The target was a GntR family transcriptional regulator from Micrococcaceae, possibly a single domain of the protein. Its binding site combined strand residues rich in arginine, a leucine-rich helical patch and an adjoining loop. The binder was a 115-residue nanobody, numbered here sequentially along its chain. All structures and binding outcomes described here were computed, not measured.

Target sequence: MVPPAITTVPSSMTAPPGWPVTRRPRLANGAPVSVDESWLPPHLLPDLLSSDLTGSLYRALGAAGHPVEQAEQTVEAAAASVETAALLGIAPGAPVLLFKRRSFTGTEEPGTPIEYAISTYRSDRYQVSMRLALG

Starting nanobody: EVQLVESGGGLVQAGESLRLSCAASGSISSFWMMGWYRQPPGKQREGVAAILYNSYEIYAESVKGRFAISKANAKNTVYLQMNSLRPEDTAVYYCKVTDDDSGYWGQGTQVTVSS

Predicted starting complex, target first:
Amino acid sequence: MVPPAITTVPSSMTAPPGWPVTRRPRLANGAPVSVDESWLPPHLLPDLLSSDLTGSLYRALGAAGHPVEQAEQTVEAAAASVETAALLGIAPGAPVLLFKRRSFTGTEEPGTPIEYAISTYRSDRYQVSMRLALG
Amino acid sequence: EVQLVESGGGLVQAGESLRLSCAASGSISSFWMMGWYRQPPGKQREGVAAILYNSYEIYAESVKGRFAISKANAKNTVYLQMNSLRPEDTAVYYCKVTDDDSGYWGQGTQVTVSS
């Protein structure tokens, strides 16, 4: 795993206008640890319906011919909204980590966008750990 | 481990309506997509309608304007209102829900539309 880079300021990663969103809580040991929101291009939604849906959103996209092949992600600190706090079982305004991601299919540069996502993790139960090799 | 029970199927005449229900054994709030699929006689299963967690609705072209999907989170139930039924809507209708790990299917309910 390559360490995250401190590259540029600012990053304007926002949800594309007009894309529908779905939201799903994620659980560890039966308790919510994150809320994932996914904005999907409207033209892909019929493909989700007509594909053989047997798992996660990403497997469903792949089965519909839209595999995630590239992604860009930023991580930000934020205060939990009232709605997010309720879904996570934390106080409104509690610290959270926002993982904002743009995902693409195709091997070309730039790839074809297939998802914008925000994963919101409660910071009291989640940490990111990395092993850094020197050499 | 999620159990789904469909109900509301039956025999009706063309032009009539039916409402299908799918009761889940647990909370439907954990599913990012819930939907209805059907298998017509001698054909492969096909998607009919789906509803995303935030209530965005997706329909197959063949049912747009005639069918309406909805859910009631408090009842852990997904519905399909089928209006203006046609003989080609005859099929076994299956409820499906999808969480981040798996998809879960009901056992199906028969809908038969006669002329």

On the target, the strand portion included Val21 to Arg26, the helical patch included Leu45, Leu48 and Leu49, and the loop ran from Ser51 to Ser56. Each candidate was made by editing the current lead, the best design so far, and was judged against it.

## Candidate 1: Thr98Asn

Thr98, in the binder's CDR3, rested against target Gly55. With asparagine there, the nanobody was more likely to bind, by the model, and became the current lead. Asn98 kept that contact and added hydrogen bonds to the backbone of target Thr54 and Gly55. Its amide probably suited a loop with exposed peptide groups.

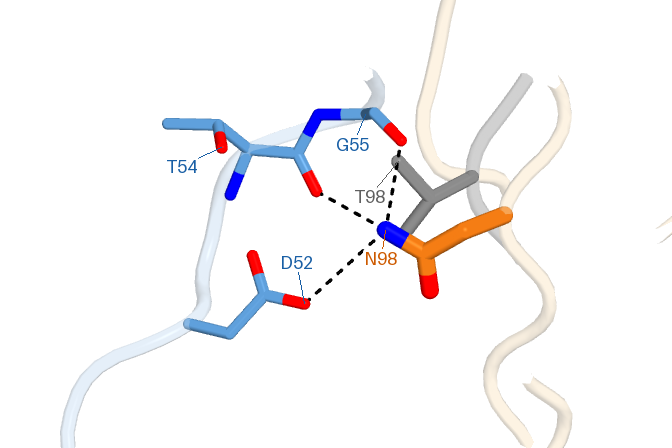
Thr98Asn is shown with target Asp52, Thr54 and Gly55, with the old side chain gray, the new one orange and target residues blue. Dashes in these pictures mark polar contacts in a single prediction; the description keeps to bonds found in a majority of the models.

## Candidate 2: Asp100Gln

Asp100, also in CDR3, formed salt bridges with target Arg24 and Arg26. The edit was expected to reduce affinity and was set aside. Gln100 lay against target Arg26 and hydrogen-bonded to the Leu27 backbone, which apparently did not repay the loss of both salt bridges and the Arg24 contact.

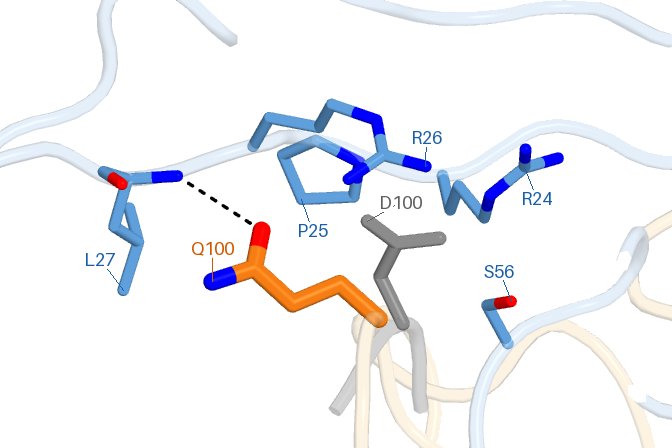
Asp100Gln is shown with target Arg24, Pro25, Arg26, Leu27 and Ser56.

## Candidate 3: Leu52Tyr and Gly103Ser

The binder's Leu52, in CDR2, packed against target Thr22, while Gly103 in CDR3 only grazed target Thr54 and Gly55. This pair was far inferior by the score. The model could not place the nanobody reliably, leaving no contacts to interpret. Either larger side chain might have caused crowding.

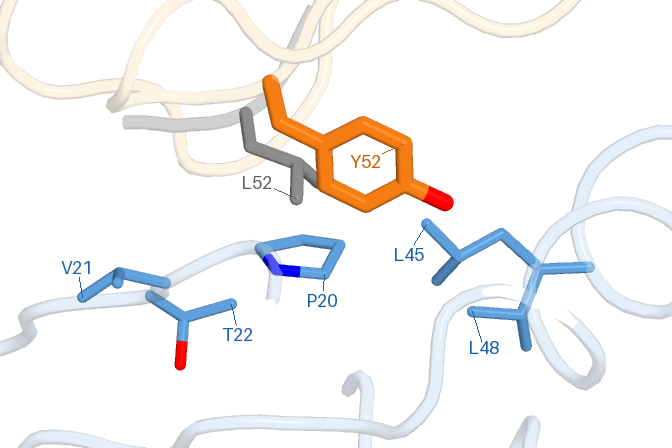
Leu52Tyr is shown with target Pro20, Val21, Thr22, Leu45 and Leu48.

## Candidate 4: Met33Asn and Asp99Ser

Met33 in CDR1 lightly touched target Leu48, and Asp99 in CDR3 brushed target Gly55 and Ser56. Together, the edits made binding much less likely, by the model. Asn33 met target Leu53 and Ser99 remained peripheral, but the binder's Trp32 and Tyr53 both lost their backbone hydrogen bonds to target Thr22. A polar amide among leucines may have been unfavorable, although neither edit was tested alone.

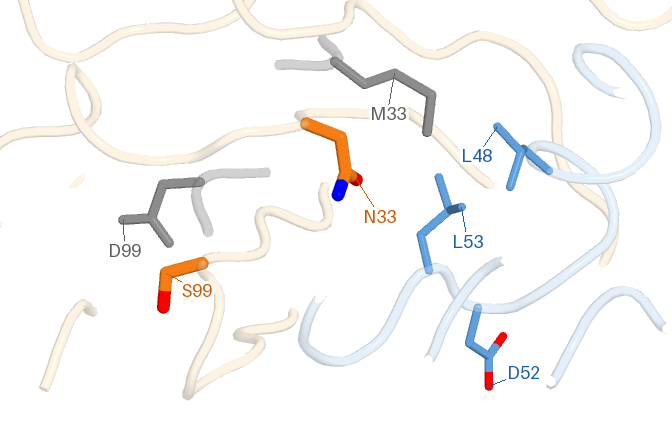
Met33Asn and Asp99Ser are shown with target Leu48, Asp52 and Leu53.

## Candidate 5: Tyr53Ser and Asp100Tyr

The binder's Tyr53, in CDR2, lay against target Thr22 and Arg23 and hydrogen-bonded to both. Asp100 still paired with target Arg24 and Arg26. The candidate proved superior by the score, and both edits passed into the current lead.

Ser53 kept the backbone hydrogen bond to target Thr22, added a second bond to that residue and bonded to the Arg23 backbone. Tyr100 spread across target Arg24, Pro25 and Arg26 and hydrogen-bonded to Asp36. An aromatic ring can lie well against arginine and proline, perhaps compensating for the salt bridges where glutamine had not. The gain could not be assigned to either edit alone.

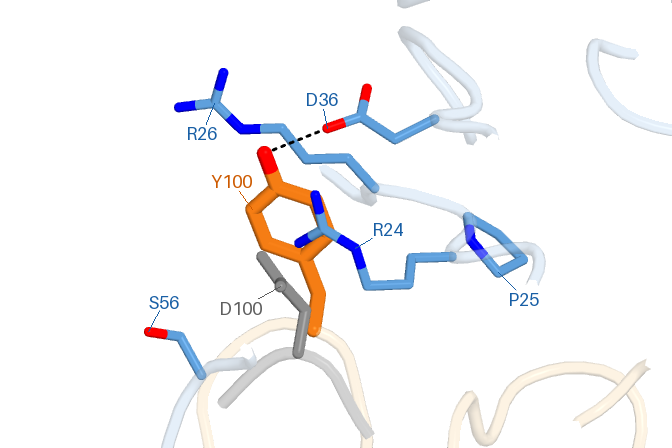
Asp100Tyr is shown with target Arg24, Pro25, Arg26, Asp36 and Ser56.

## Candidate 6: Phe31Leu

Phe31 in CDR1 made only a glancing contact with target Arg23. Leucine was expected to reduce affinity and was not kept. Leu31 had no consistent target contact, and the neighboring Trp32 stopped packing against target Thr22. The phenyl ring may have helped to shape CDR1.

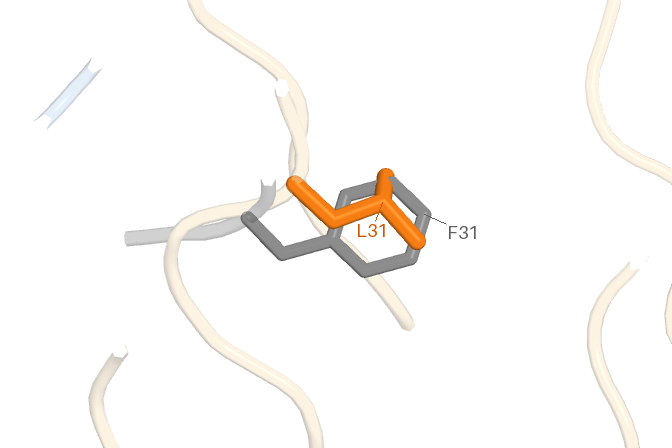
Phe31Leu is shown with no target residue close enough to be drawn.

## Candidate 7: Ile58Tyr and Asp101Asn

Ile58 in CDR2 sat against target Leu45 and Leu49, whereas Asp101 in CDR3 skimmed target Gly55 and Ser56. The edited nanobody was far less likely to bind, by the model. No dependable binding arrangement emerged, so contacts could not show whether the added phenol, the lost charge or both were responsible.

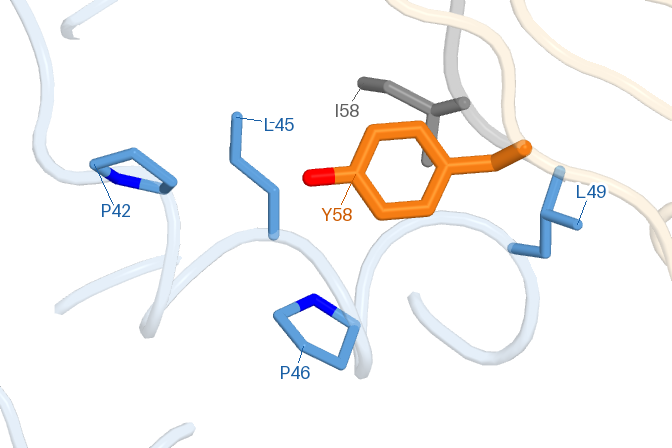
Ile58Tyr is shown with target Pro42, Leu45, Pro46 and Leu49.

## Candidate 8: Tyr56Leu and Asp99Gln

The binder's Tyr56, in CDR2, covered target Pro20 and Leu45, and Asp99 had no lasting target contact. By the score, the result was markedly inferior. Leu56 reached the same partners and Gln99 stayed out of contact, but the nanobody shifted, and its Trp32 lost target Thr22 and Leu57. That displacement may explain the decline, though either edit could have caused it.

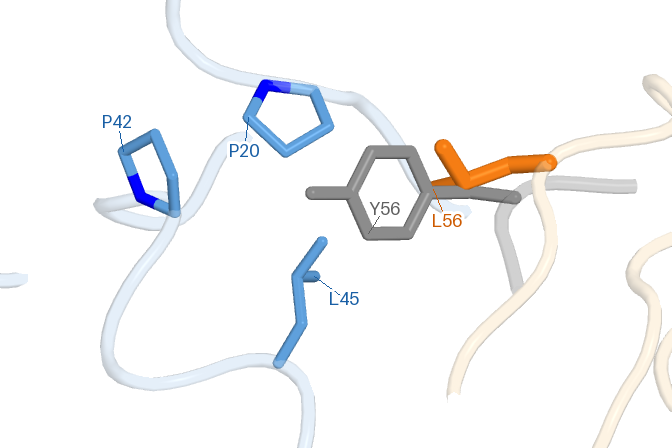
Tyr56Leu is shown with target Pro20, Pro42 and Leu45.

## Candidate 9: Met33Gly and Gly103Ser

Met33 now packed against target Leu48, and Gly103 lay at the fringe of target Thr54 and Gly55. These edits were expected to reduce affinity sharply, and the predicted placement was unreliable. Removing the methionine side chain could have left a gap. However, Gly103Ser had also appeared in the third candidate, so it remained an equally plausible cause.

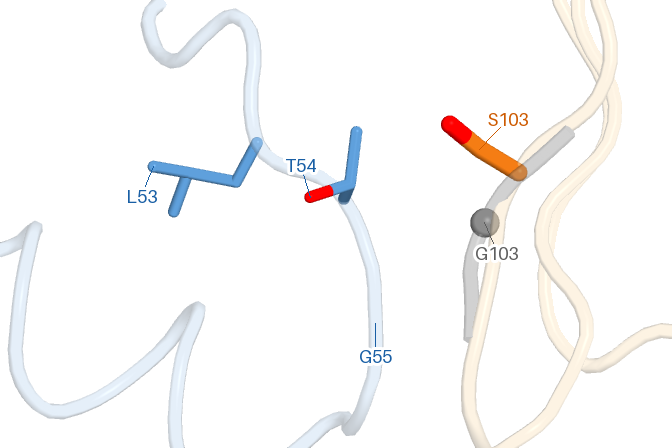
Gly103Ser is shown with target Leu53, Thr54 and Gly55.

## Candidate 10: Ile58Phe and Tyr59Ala

In CDR2, Ile58 contacted target Leu45 and Leu49, while Tyr59 scarcely reached Leu49. The candidate was about as likely to bind as the current lead, by the model, and was not adopted. Phe58 kept both leucines and added target Pro46, and Ala59 remained marginal. The patch seemed to accept a larger nonpolar group, with no net benefit in this pairing.

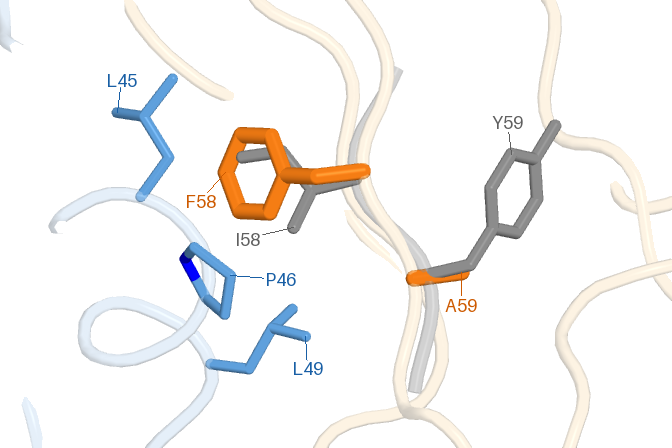
Ile58Phe and Tyr59Ala are shown with target Leu45, Pro46 and Leu49.

## Candidate 11: Lys96Phe

Lys96 in CDR3 lay against target Leu53 and hydrogen-bonded to its backbone. Phenylalanine made the nanobody far inferior by the score. Phe96 still touched target Leu53 but could not supply the bond. The binder's Trp32 also lost its hydrogen bond to target Thr22 and its contacts with Arg24 and Ala60. The position probably needed a polar tip able to reach the loop backbone.

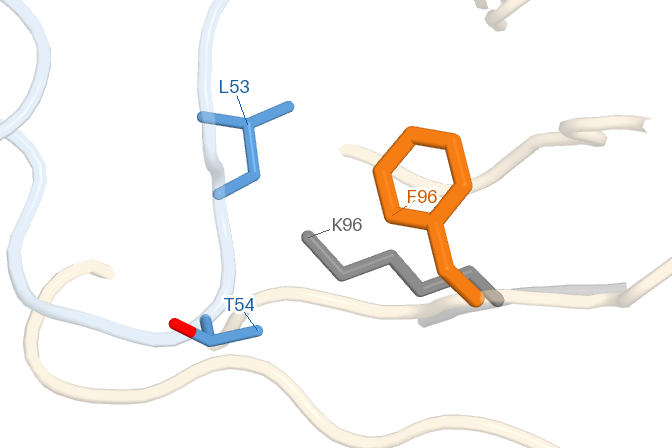
Lys96Phe is shown with target Leu53 and Thr54.

## Candidate 12: Ser29Pro and Ser102Lys

Ser29 in CDR1 just reached target Pro25, and Ser102 in CDR3 just reached target Gly55. A large reduction in affinity was expected from the pair. Pro29 made no stable contact and Lys102 stayed peripheral, while the binder's Trp32 lost packing against target Thr22 and Ala60. Proline may have distorted CDR1, or lysine may have disturbed an acidic stretch of CDR3.

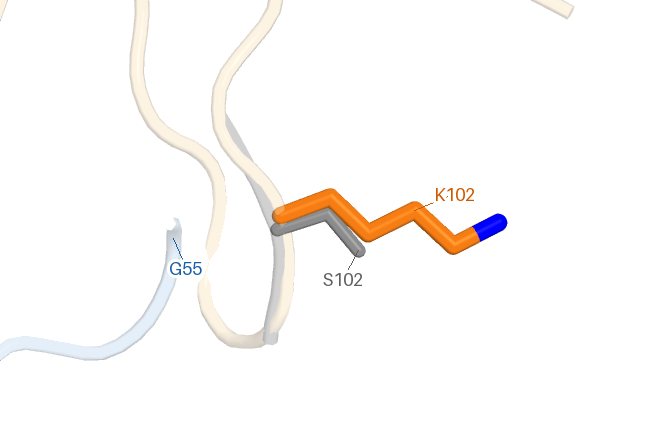
Ser102Lys is shown with target Gly55.

## Candidate 13: Asn54Ser

The binder's Asn54, in CDR2, touched target Val21 and hydrogen-bonded to its backbone. Serine left the expected affinity essentially unchanged, and the current lead stood. Ser54 reproduced both interactions, suggesting that either small polar side chain could serve.

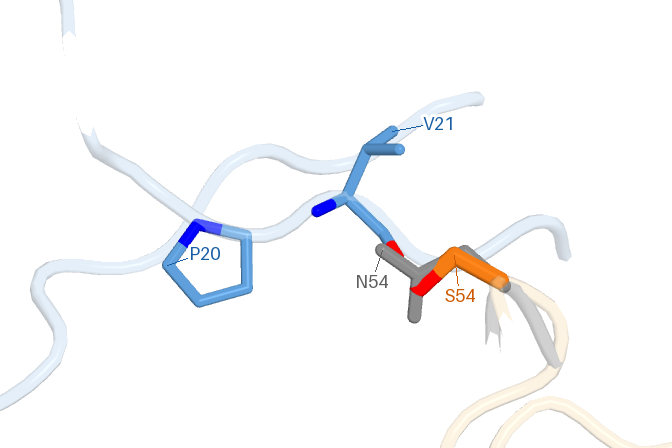
Asn54Ser is shown with target Pro20 and Val21.

## Candidate 14: Ser102Leu

Ser102 sat at the edge of the interface, near target Gly55. The leucine variant was equivalent by the score and was not carried forward. Leu102 hardly touched the target either, which probably explained the indifference. Nearby, the binder's Lys96 exchanged its hydrogen bond to the target Leu53 backbone for one to the Asp52 backbone.

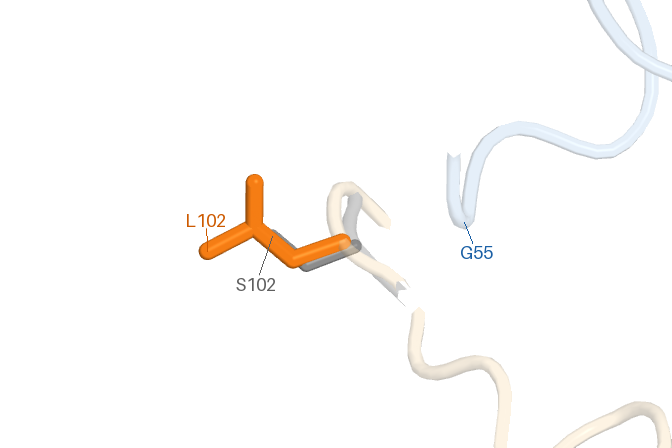
Ser102Leu is shown with target Gly55.

## Candidate 15: Trp32Met and Asp101Ser

Trp32 in CDR1 packed against target Thr22, Arg24, Leu57 and Ala60 and made a backbone hydrogen bond to Thr22. Asp101 brushed target Gly55 and Ser56. The model rated this candidate much less likely to bind and found no convincing placement for it. A flexible methionine probably could not replace the broad indole ring, although the loss of Asp101, shared with the seventh candidate, may also have mattered.

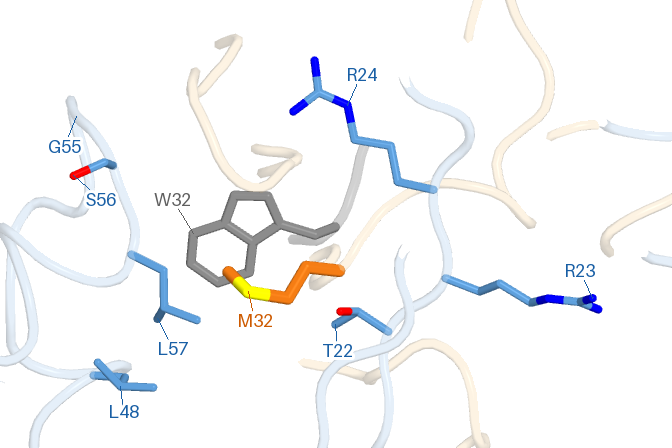
Trp32Met is shown with target Thr22, Arg23, Arg24, Leu48, Gly55, Ser56 and Leu57.

## Candidate 16: Leu52Phe

The binder's Leu52 lay against target Thr22 and Leu45. Phenylalanine was inferior by the score and was discarded. Phe52 retained both partners and added target Leu48, so the contacts did not explain the decline. An aromatic ring may have fitted awkwardly here, which would also be consistent with the earlier Leu52Tyr candidate.

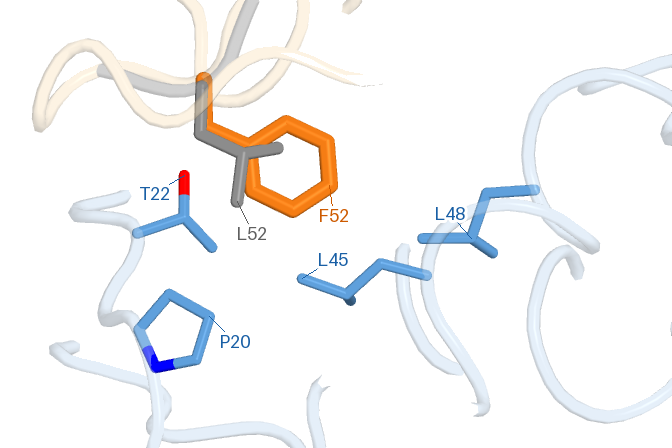
Leu52Phe is shown with target Pro20, Thr22, Leu45 and Leu48.

## Candidate 17: Met33Ile

Met33 in CDR1 rested on target Leu48. Isoleucine was expected to enhance affinity and entered the current lead. Ile33 packed against target Leu53 instead, and the binder's framework Tyr37 gained contact with target Asp52. Asn33 had also reached Leu53, so the advantage may have come from isoleucine's compact, nonpolar shape as well as its position.

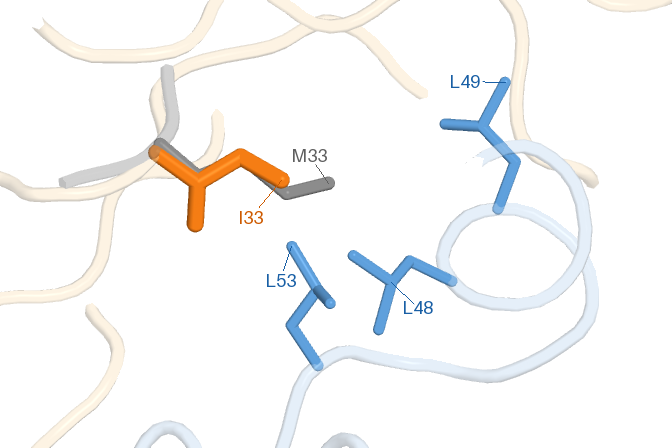
Met33Ile is shown with target Leu48, Leu49 and Leu53.

## The resulting design and what the target favored

The best design overall carried Met33Ile, Tyr53Ser, Thr98Asn and Asp100Tyr. It was far more likely to bind than the starting nanobody, by the model, and its interface was predicted with confidence.

Final nanobody: EVQLVESGGGLVQAGESLRLSCAASGSISSFWIMGWYRQPPGKQREGVAAILSNSYEIYAESVKGRFAISKANAKNTVYLQMNSLRPEDTAVYYCKVNDYDSGYWGQGTQVTVSS

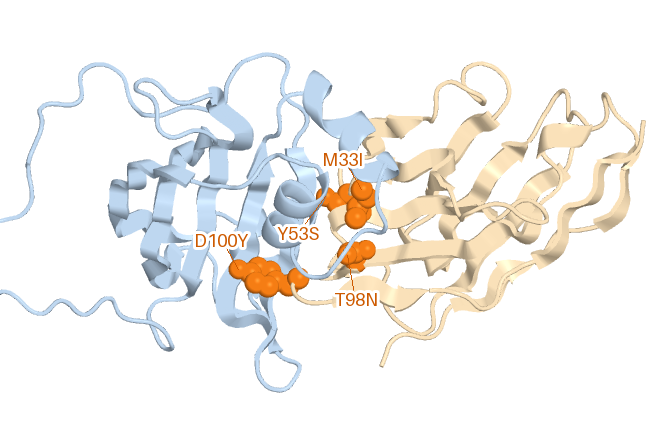
The whole final complex is shown with the target pale blue, the binder pale orange and side chains that differ from the start as orange spheres.

The predictions favored a broad aromatic at binder position 32, bridging target Thr22, Arg24, Leu57 and Ala60. Loss of its contact with Thr22 recurred among the inferior candidates. Along the target's strand, they favored small polar residues at binder positions 53 and 54 and, together with Ser53, a tyrosine at 100 lying across target Arg24 to Arg26.

The target's nonpolar surfaces were best matched by the binder's Ile33, Leu52, Tyr56 and a hydrophobic residue at 58. The exposed backbone of the target loop suited hydrogen-bonding side chains, namely the binder's Lys96 and Asn98. The framework completed the final interface, with Tyr37 bonding to the target Ser51 backbone, Arg45 forming a salt bridge with target Asp52 and Trp105 packing against that aspartate.

The predictions argued against aromatic rings at binder positions 52 and 96, leucine at 31 and glutamine at 100. Edits to Asp99, Asp101 and Gly103 also called for caution, since they appeared only in much inferior candidates, though always alongside another edit.